# Fitting a nanobody to a bacterial carrier domain

Our target was a bacterial carrier domain-containing protein, and this sequence may represent just one domain of it: MTEQEIFAVLRRHLLDVLPELDESRIQLDRSMKDLGANSIDRMDVVIGVQDELGVNVPTSAMKDVHDLRSLVVALQAHS

The site lay mostly on helices, where hydrophobic side chains sat among charged ones. The binder was a nanobody, numbered here sequentially along its chain, and it began as: QVQLVESGGGSVQAGGSLRLSCVASGDTRNIIAVGWFRQAPGKEREGVAALETLSRDTYYADSVKGRFTVSLDNAKNTVYLQMNSLKPEDTALYYCAAEEFIRTGGRRYSTIAYWGQGTQVTVSA

Every structure and binding effect here was computed, and none was measured. Each mutant was made from the best design so far, the current lead, and compared with it.

## The loops around target M43 and D44

When we put I32→P/S110→G into the binder, predicted affinity fell sharply. In CDR1, I32 had rested against target S39, I40 and M43, while S110 in CDR3 had only grazed target I40. The mutant had no reliable bound structure. Proline restricts the backbone and glycine loosens it, so either could have disturbed a loop.

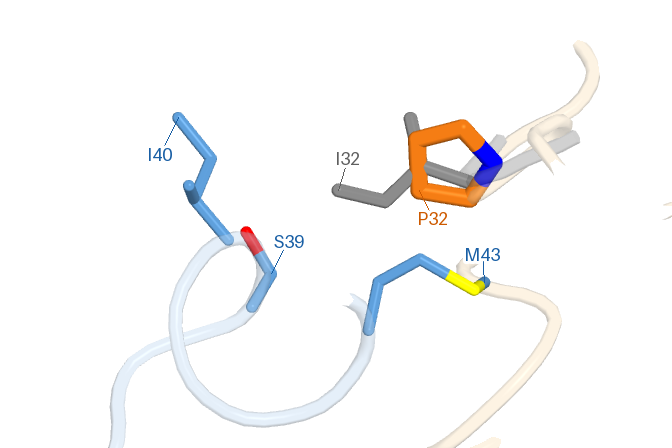
I32→P is overlaid on the earlier pose, with the old side chain gray, the new one orange, and target S39, I40 and M43 blue. Throughout, dashed lines are the polar contacts of just the one model drawn; some don't hold up in repeat predictions, and the text doesn't count them.

R29→S/R56→G likely made a far looser binder than the current lead, according to the prediction. R29 in CDR1 had formed a salt bridge with target D51, and R56 in CDR2 had hydrogen-bonded to the backbone of target M62 and V65 while leaning on K63. No clear placement emerged, but serine and glycine presumably lacked the reach for those jobs.

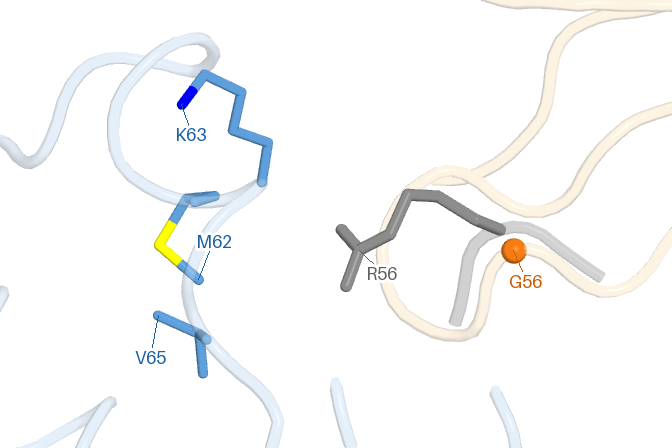
R56→G is overlaid on the earlier pose beside target M62, K63 and V65.

Incorporating R56→D/D57→Q/F101→I/R108→S greatly reduced modelled affinity. Besides changing R56, this neutralized D57, the CDR2 partner of target K33. In CDR3, F101 had covered target I40, M43, D44 and I47, and R108 had formed salt bridges with target D41 and D44. Lost charge pairing and packing were both plausible causes, though the mutant's contacts were uncertain.

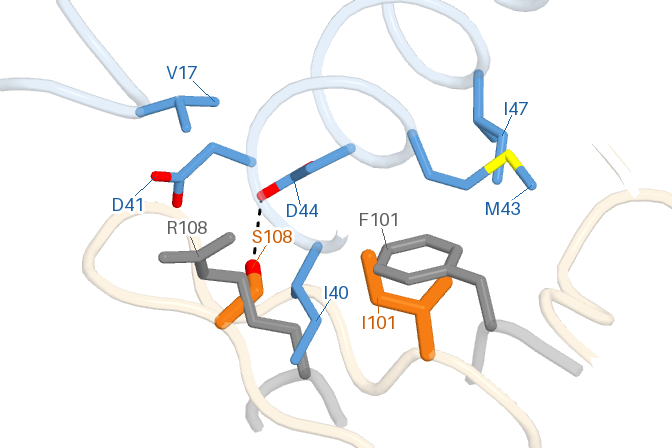
F101→I/R108→S appears with target V17, I40, D41, M43, D44 and I47.

The I32→L/R103→Y mutant probably bound less strongly, as modelled, and its position was unclear. R103 in CDR3 had held target D44 through both a salt bridge and a backbone hydrogen bond. Leucine kept binder position 32 hydrophobic, whereas tyrosine gave up a positive charge, which made it the likelier suspect.

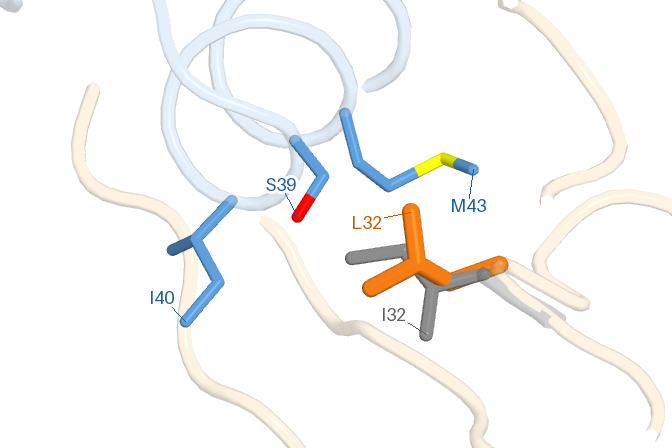
I32→L is overlaid on the earlier pose beside target S39, I40 and M43.

The binder bearing I32→L/E52→D was predicted to stick far better than the current lead. L32 lay against target S39, I40 and M43, as isoleucine had, and D52 in CDR2 kept the salt bridge to target R42. Those unchanged partners did not explain the gain. Moving a branch point and shortening an acid may have refined the fit, but neither could be credited alone. Both swaps were carried forward.

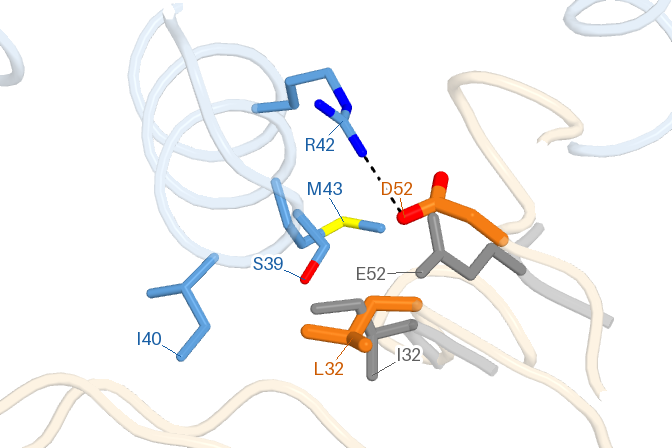
I32→L/E52→D appears with target S39, I40, R42 and M43.

When we put R56→V/R103→L into this new lead, computed affinity dropped steeply, and no dependable complex remained. These arginines had hydrogen-bonded to the target backbone, R56 at M62 and V65 and R103 at D44, whose charge it also paired with. Hydrocarbon side chains could supply neither interaction, which may account for the loss.

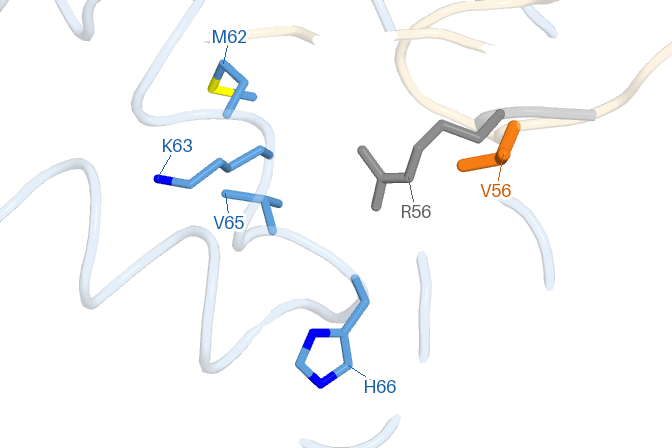
R56→V is overlaid on the earlier pose beside target M62, K63, V65 and H66.

## The hydrophobic patch and its edges

N30→S/L32→W made the binder far looser in the prediction. N30 in CDR1 had only brushed target M43 and I47, while L32 had nestled against target S39, I40 and M43. Tryptophan may have been too bulky there, though without a trustworthy structure that remained an inference.

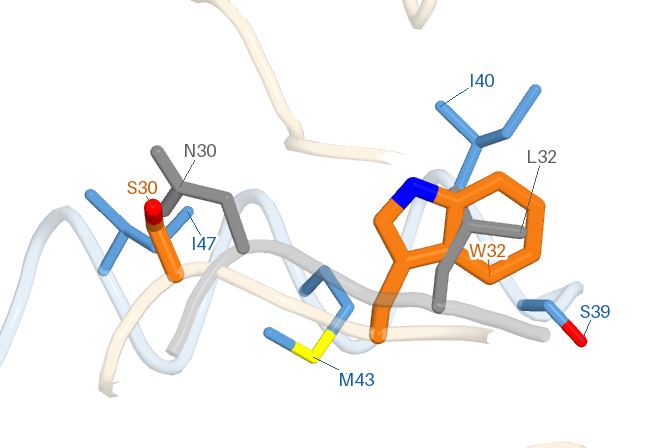
N30→S/L32→W appears with target S39, I40, M43 and I47.

Incorporating R29→T/L54→Q cut predicted affinity severely and left the binding geometry unresolved. In this lead, R29 only skimmed the target around D51, but L54 in CDR2 pressed against target R42, M43 and V46. Glutamine's polar amide may have been a poor match for that largely greasy surface.

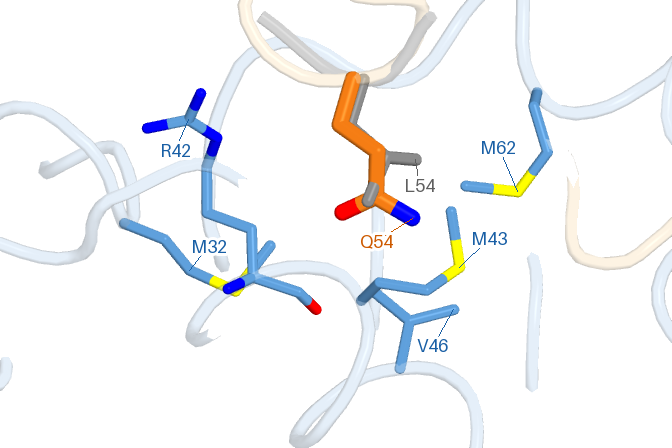
L54→Q is overlaid on the earlier pose beside target M32, R42, M43, V46 and M62.

The R29→K/L54→I mutant was expected to bind much less strongly. Both swaps were conservative, keeping a positive charge near target D51 and a hydrophobic group by target M43 and V46, yet the binder found no convincing placement. Shape may therefore have mattered: isoleucine branches closer to the backbone than leucine, and lysine lacks arginine's broad, flat tip.

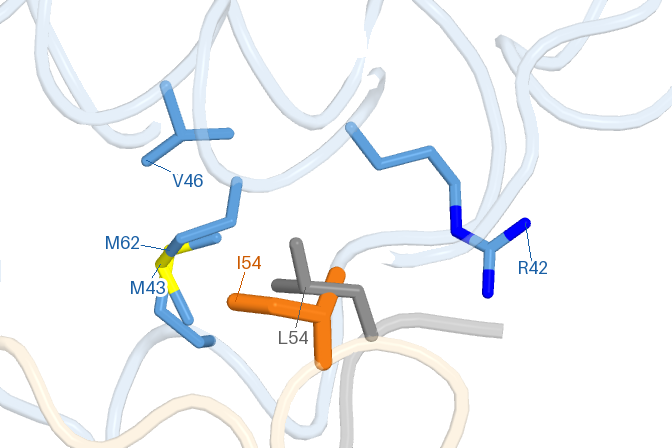
L54→I appears with target R42, M43, V46 and M62.

The binder bearing L32→Y/S110→Y stuck far worse than the current lead, by prediction. Large rings replaced both the leucine against target S39, I40 and M43 and the small serine at the edge of target I40. Crowding was a reasonable guess, but where the rings would sit was uncertain.

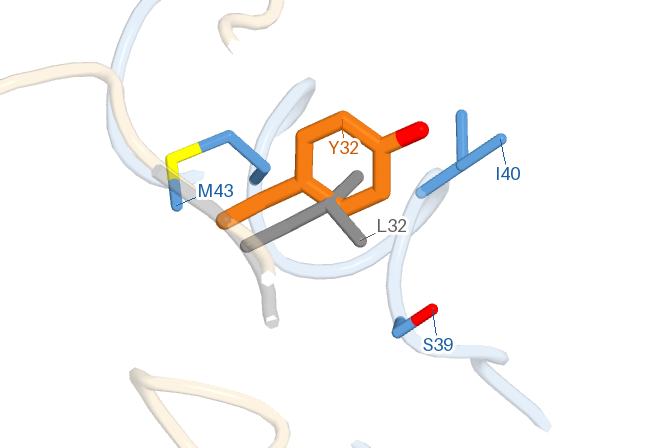
L32→Y appears with target S39, I40 and M43.

When we put L32→D/D52→E/D57→Y/F101→Y into the binder, modelled affinity plunged, with no credible bound arrangement. Binder L32 and F101 had shared target I40 and M43, so a charge and a hydroxyl there may have been costly to bury. The mutant also gave up the acid paired with target K33 and lengthened the one paired with target R42.

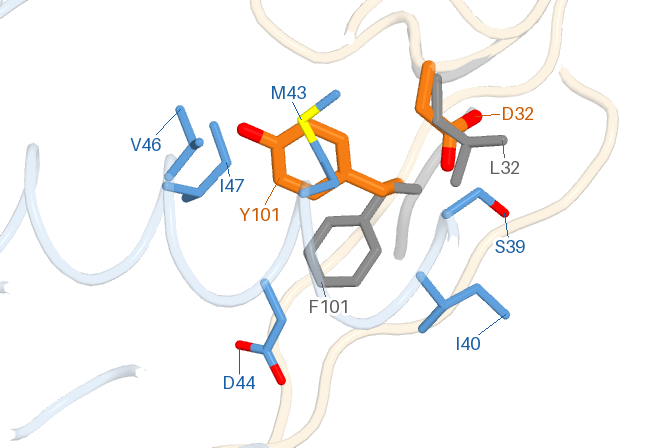
L32→D/F101→Y is overlaid on the earlier pose beside target S39, I40, M43, D44, V46 and I47.

T53→I/S110→G likely made a much looser binder, as computed, and its placement was unreliable. T53 in CDR2 had made only glancing contact with target M43, as had binder S110 with target I40. Such light contacts did not explain the loss; altered loop shape was one possibility.

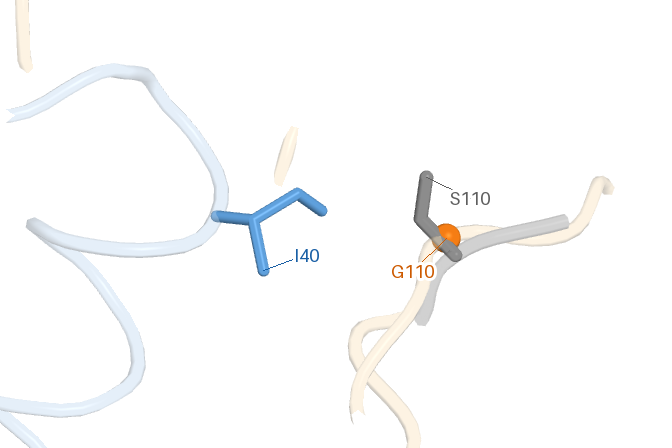
S110→G appears with target I40.

## The flank from target T59 to K63

Incorporating R56→Y/T104→D boosted predicted affinity. Where arginine had bonded to the backbone of target M62 and V65, Y56 bonded to that of target T59 and lay against T59, M62 and K63. Tyrosine's ring and hydroxyl seemed well suited to this mix of packing and hydrogen bonding. Position 104 in CDR3 had no stable target contact before or after, although an indirect contribution remained possible.

The neighbors shifted too. Binder L54 gained target M62, and framework N74 traded target K63 for S60. Binder T28 lost a hydrogen bond to target T59, and binder L32 lost its packing against target I40. Both swaps joined the current lead.

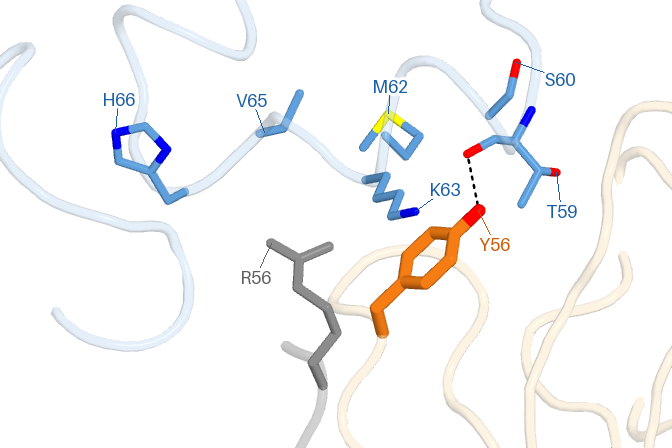
R56→Y appears with target T59, S60, M62, K63, V65 and H66.

The L54→A/R103→K mutant probably bound far less strongly, judging by the prediction, which settled on no clear complex. L54 had by then spanned target R42, M43, V46 and M62, a surface that alanine's methyl group could hardly cover. Lysine kept the charge of R103 but may have met target D44 with poorer geometry.

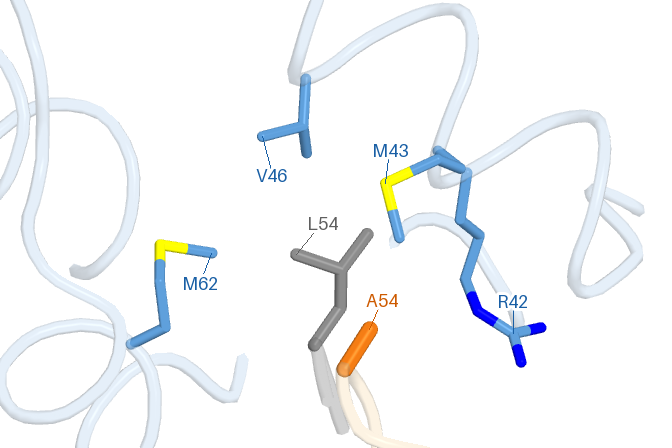
L54→A appears with target R42, M43, V46 and M62.

## CDR1 and its neighboring loops

The binder bearing T28→L/A33→Y/V34→L/T111→R was modelled as sticking better than the current lead. In CDR1, A33 had made no lasting contact, whereas the longer Y33 reached target S39 with a hydrogen bond. The other swapped positions had no steady target partners before or after, and binder N74 lost its packing against target T59. The new bond was an attractive explanation, but its effect was not isolated. All four swaps were kept.

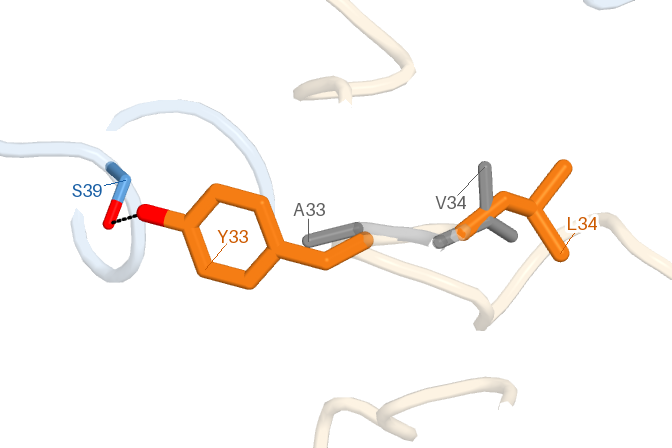
A33→Y/V34→L appears with target S39.

When we put T53→V/Y56→R into the binder, expected affinity fell. The restored arginine merely brushed target K63, giving up tyrosine's packing and its bond to the backbone of target T59. V53 lost threonine's faint contacts with target M43, T59 and M62, and binder L54 no longer packed against target M62. This supported a role for Y56, although the valine may have shared the blame.

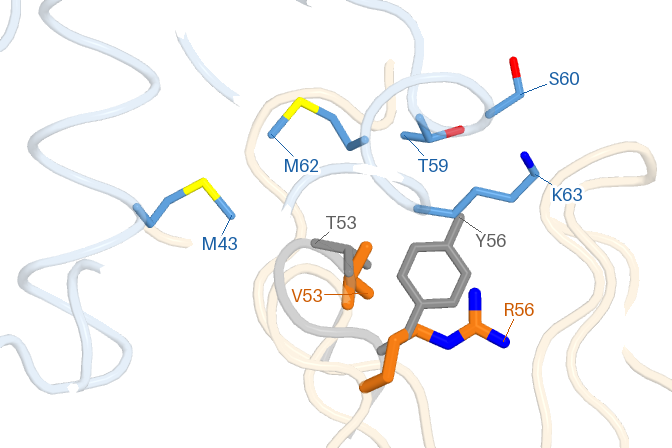
T53→V/Y56→R appears with target M43, T59, S60, M62 and K63.

N30→D/I31→F/L32→V/S110→G was predicted to make a far looser binder, with no well-defined position on the target. L32 had rested on target S39 and M43, while binder N30, I31 and S110 had lightly touched target I47, M43 and I40, respectively. Valine may have been too short, or three adjacent swaps may have reshaped CDR1.

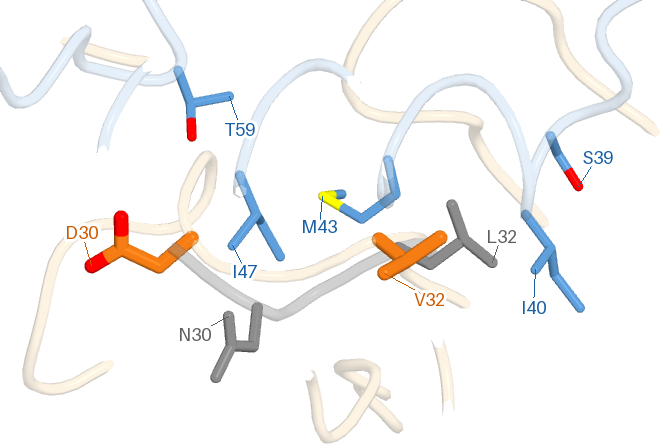
N30→D/L32→V is overlaid on the earlier pose beside target S39, I40, M43, I47 and T59.

Incorporating R29→K/R103→G reduced computed affinity heavily. In the current lead, R29 again formed a salt bridge with target D51, and R103 gripped target D44. The mutant's contacts could not be read reliably, but glycine removed one charged side chain outright, and lysine may have been an imperfect substitute for the other.

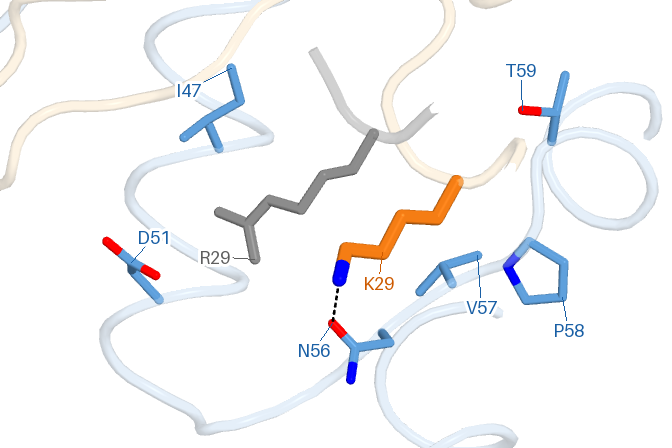
R29→K appears with target I47, D51, N56, V57, P58 and T59.

The R29→S/Y56→G mutant probably bound much less strongly, as modelled, and lacked a convincing bound structure. Serine could not preserve the salt bridge to target D51, and glycine had no side chain to lay against target T59, M62 and K63. Two separate parts of the interface had presumably weakened together.

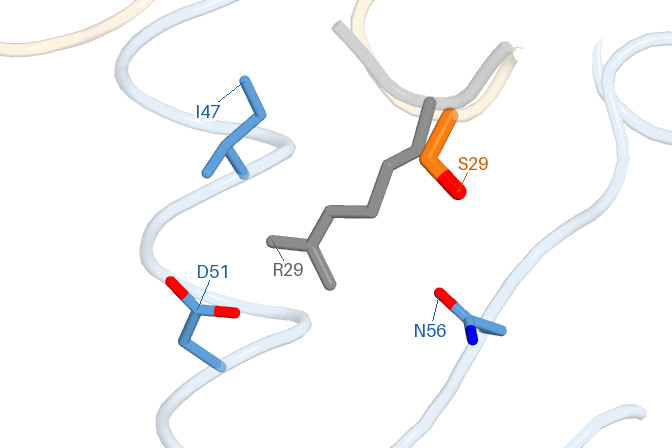
R29→S is overlaid on the earlier pose beside target I47, D51 and N56.

## The interface as a whole

The best design carried T28→L/I32→L/A33→Y/V34→L/E52→D/R56→Y/T104→D/T111→R. It was predicted to bind far better than the starting nanobody, with a confidently modelled interface.

Its sequence was: QVQLVESGGGSVQAGGSLRLSCVASGDLRNILYLGWFRQAPGKEREGVAALDTLSYDTYYADSVKGRFTVSLDNAKNTVYLQMNSLKPEDTALYYCAAEEFIRDGGRRYSRIAYWGQGTQVTVSA

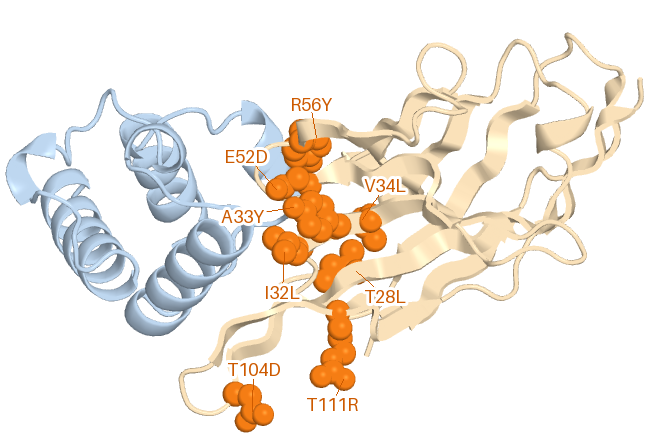
The whole final complex shows the target in pale blue and the binder in pale orange, with side chains that differ from the start as orange spheres.

So what did this target want from a binder? At the center, the predictions favored hydrophobic cover for target M43 and its neighbors, supplied by binder L32, L54 and F101. Around it they favored complementary charges: binder D52 and D57 facing target R42 and K33, binder R29 facing target D51, and binder R103 and R108 sharing target D44, with R108 also reaching D41. They also favored designs with tyrosines at binder positions 33 and 56, hydrogen-bonding to target S39 and the backbone of T59.

Because swaps always came in groups, the warnings applied to combinations. The predictions disfavored mutants that put proline, valine, an acid or an aromatic ring at binder position 32, or that replaced binder R29, L54, F101 or R103, even with close relatives. Mutants that changed the lightly engaged binder S110 fared poorly too. The favored design kept closely fitting leucines in the middle, arginines toward the target's acids, and acids toward its bases.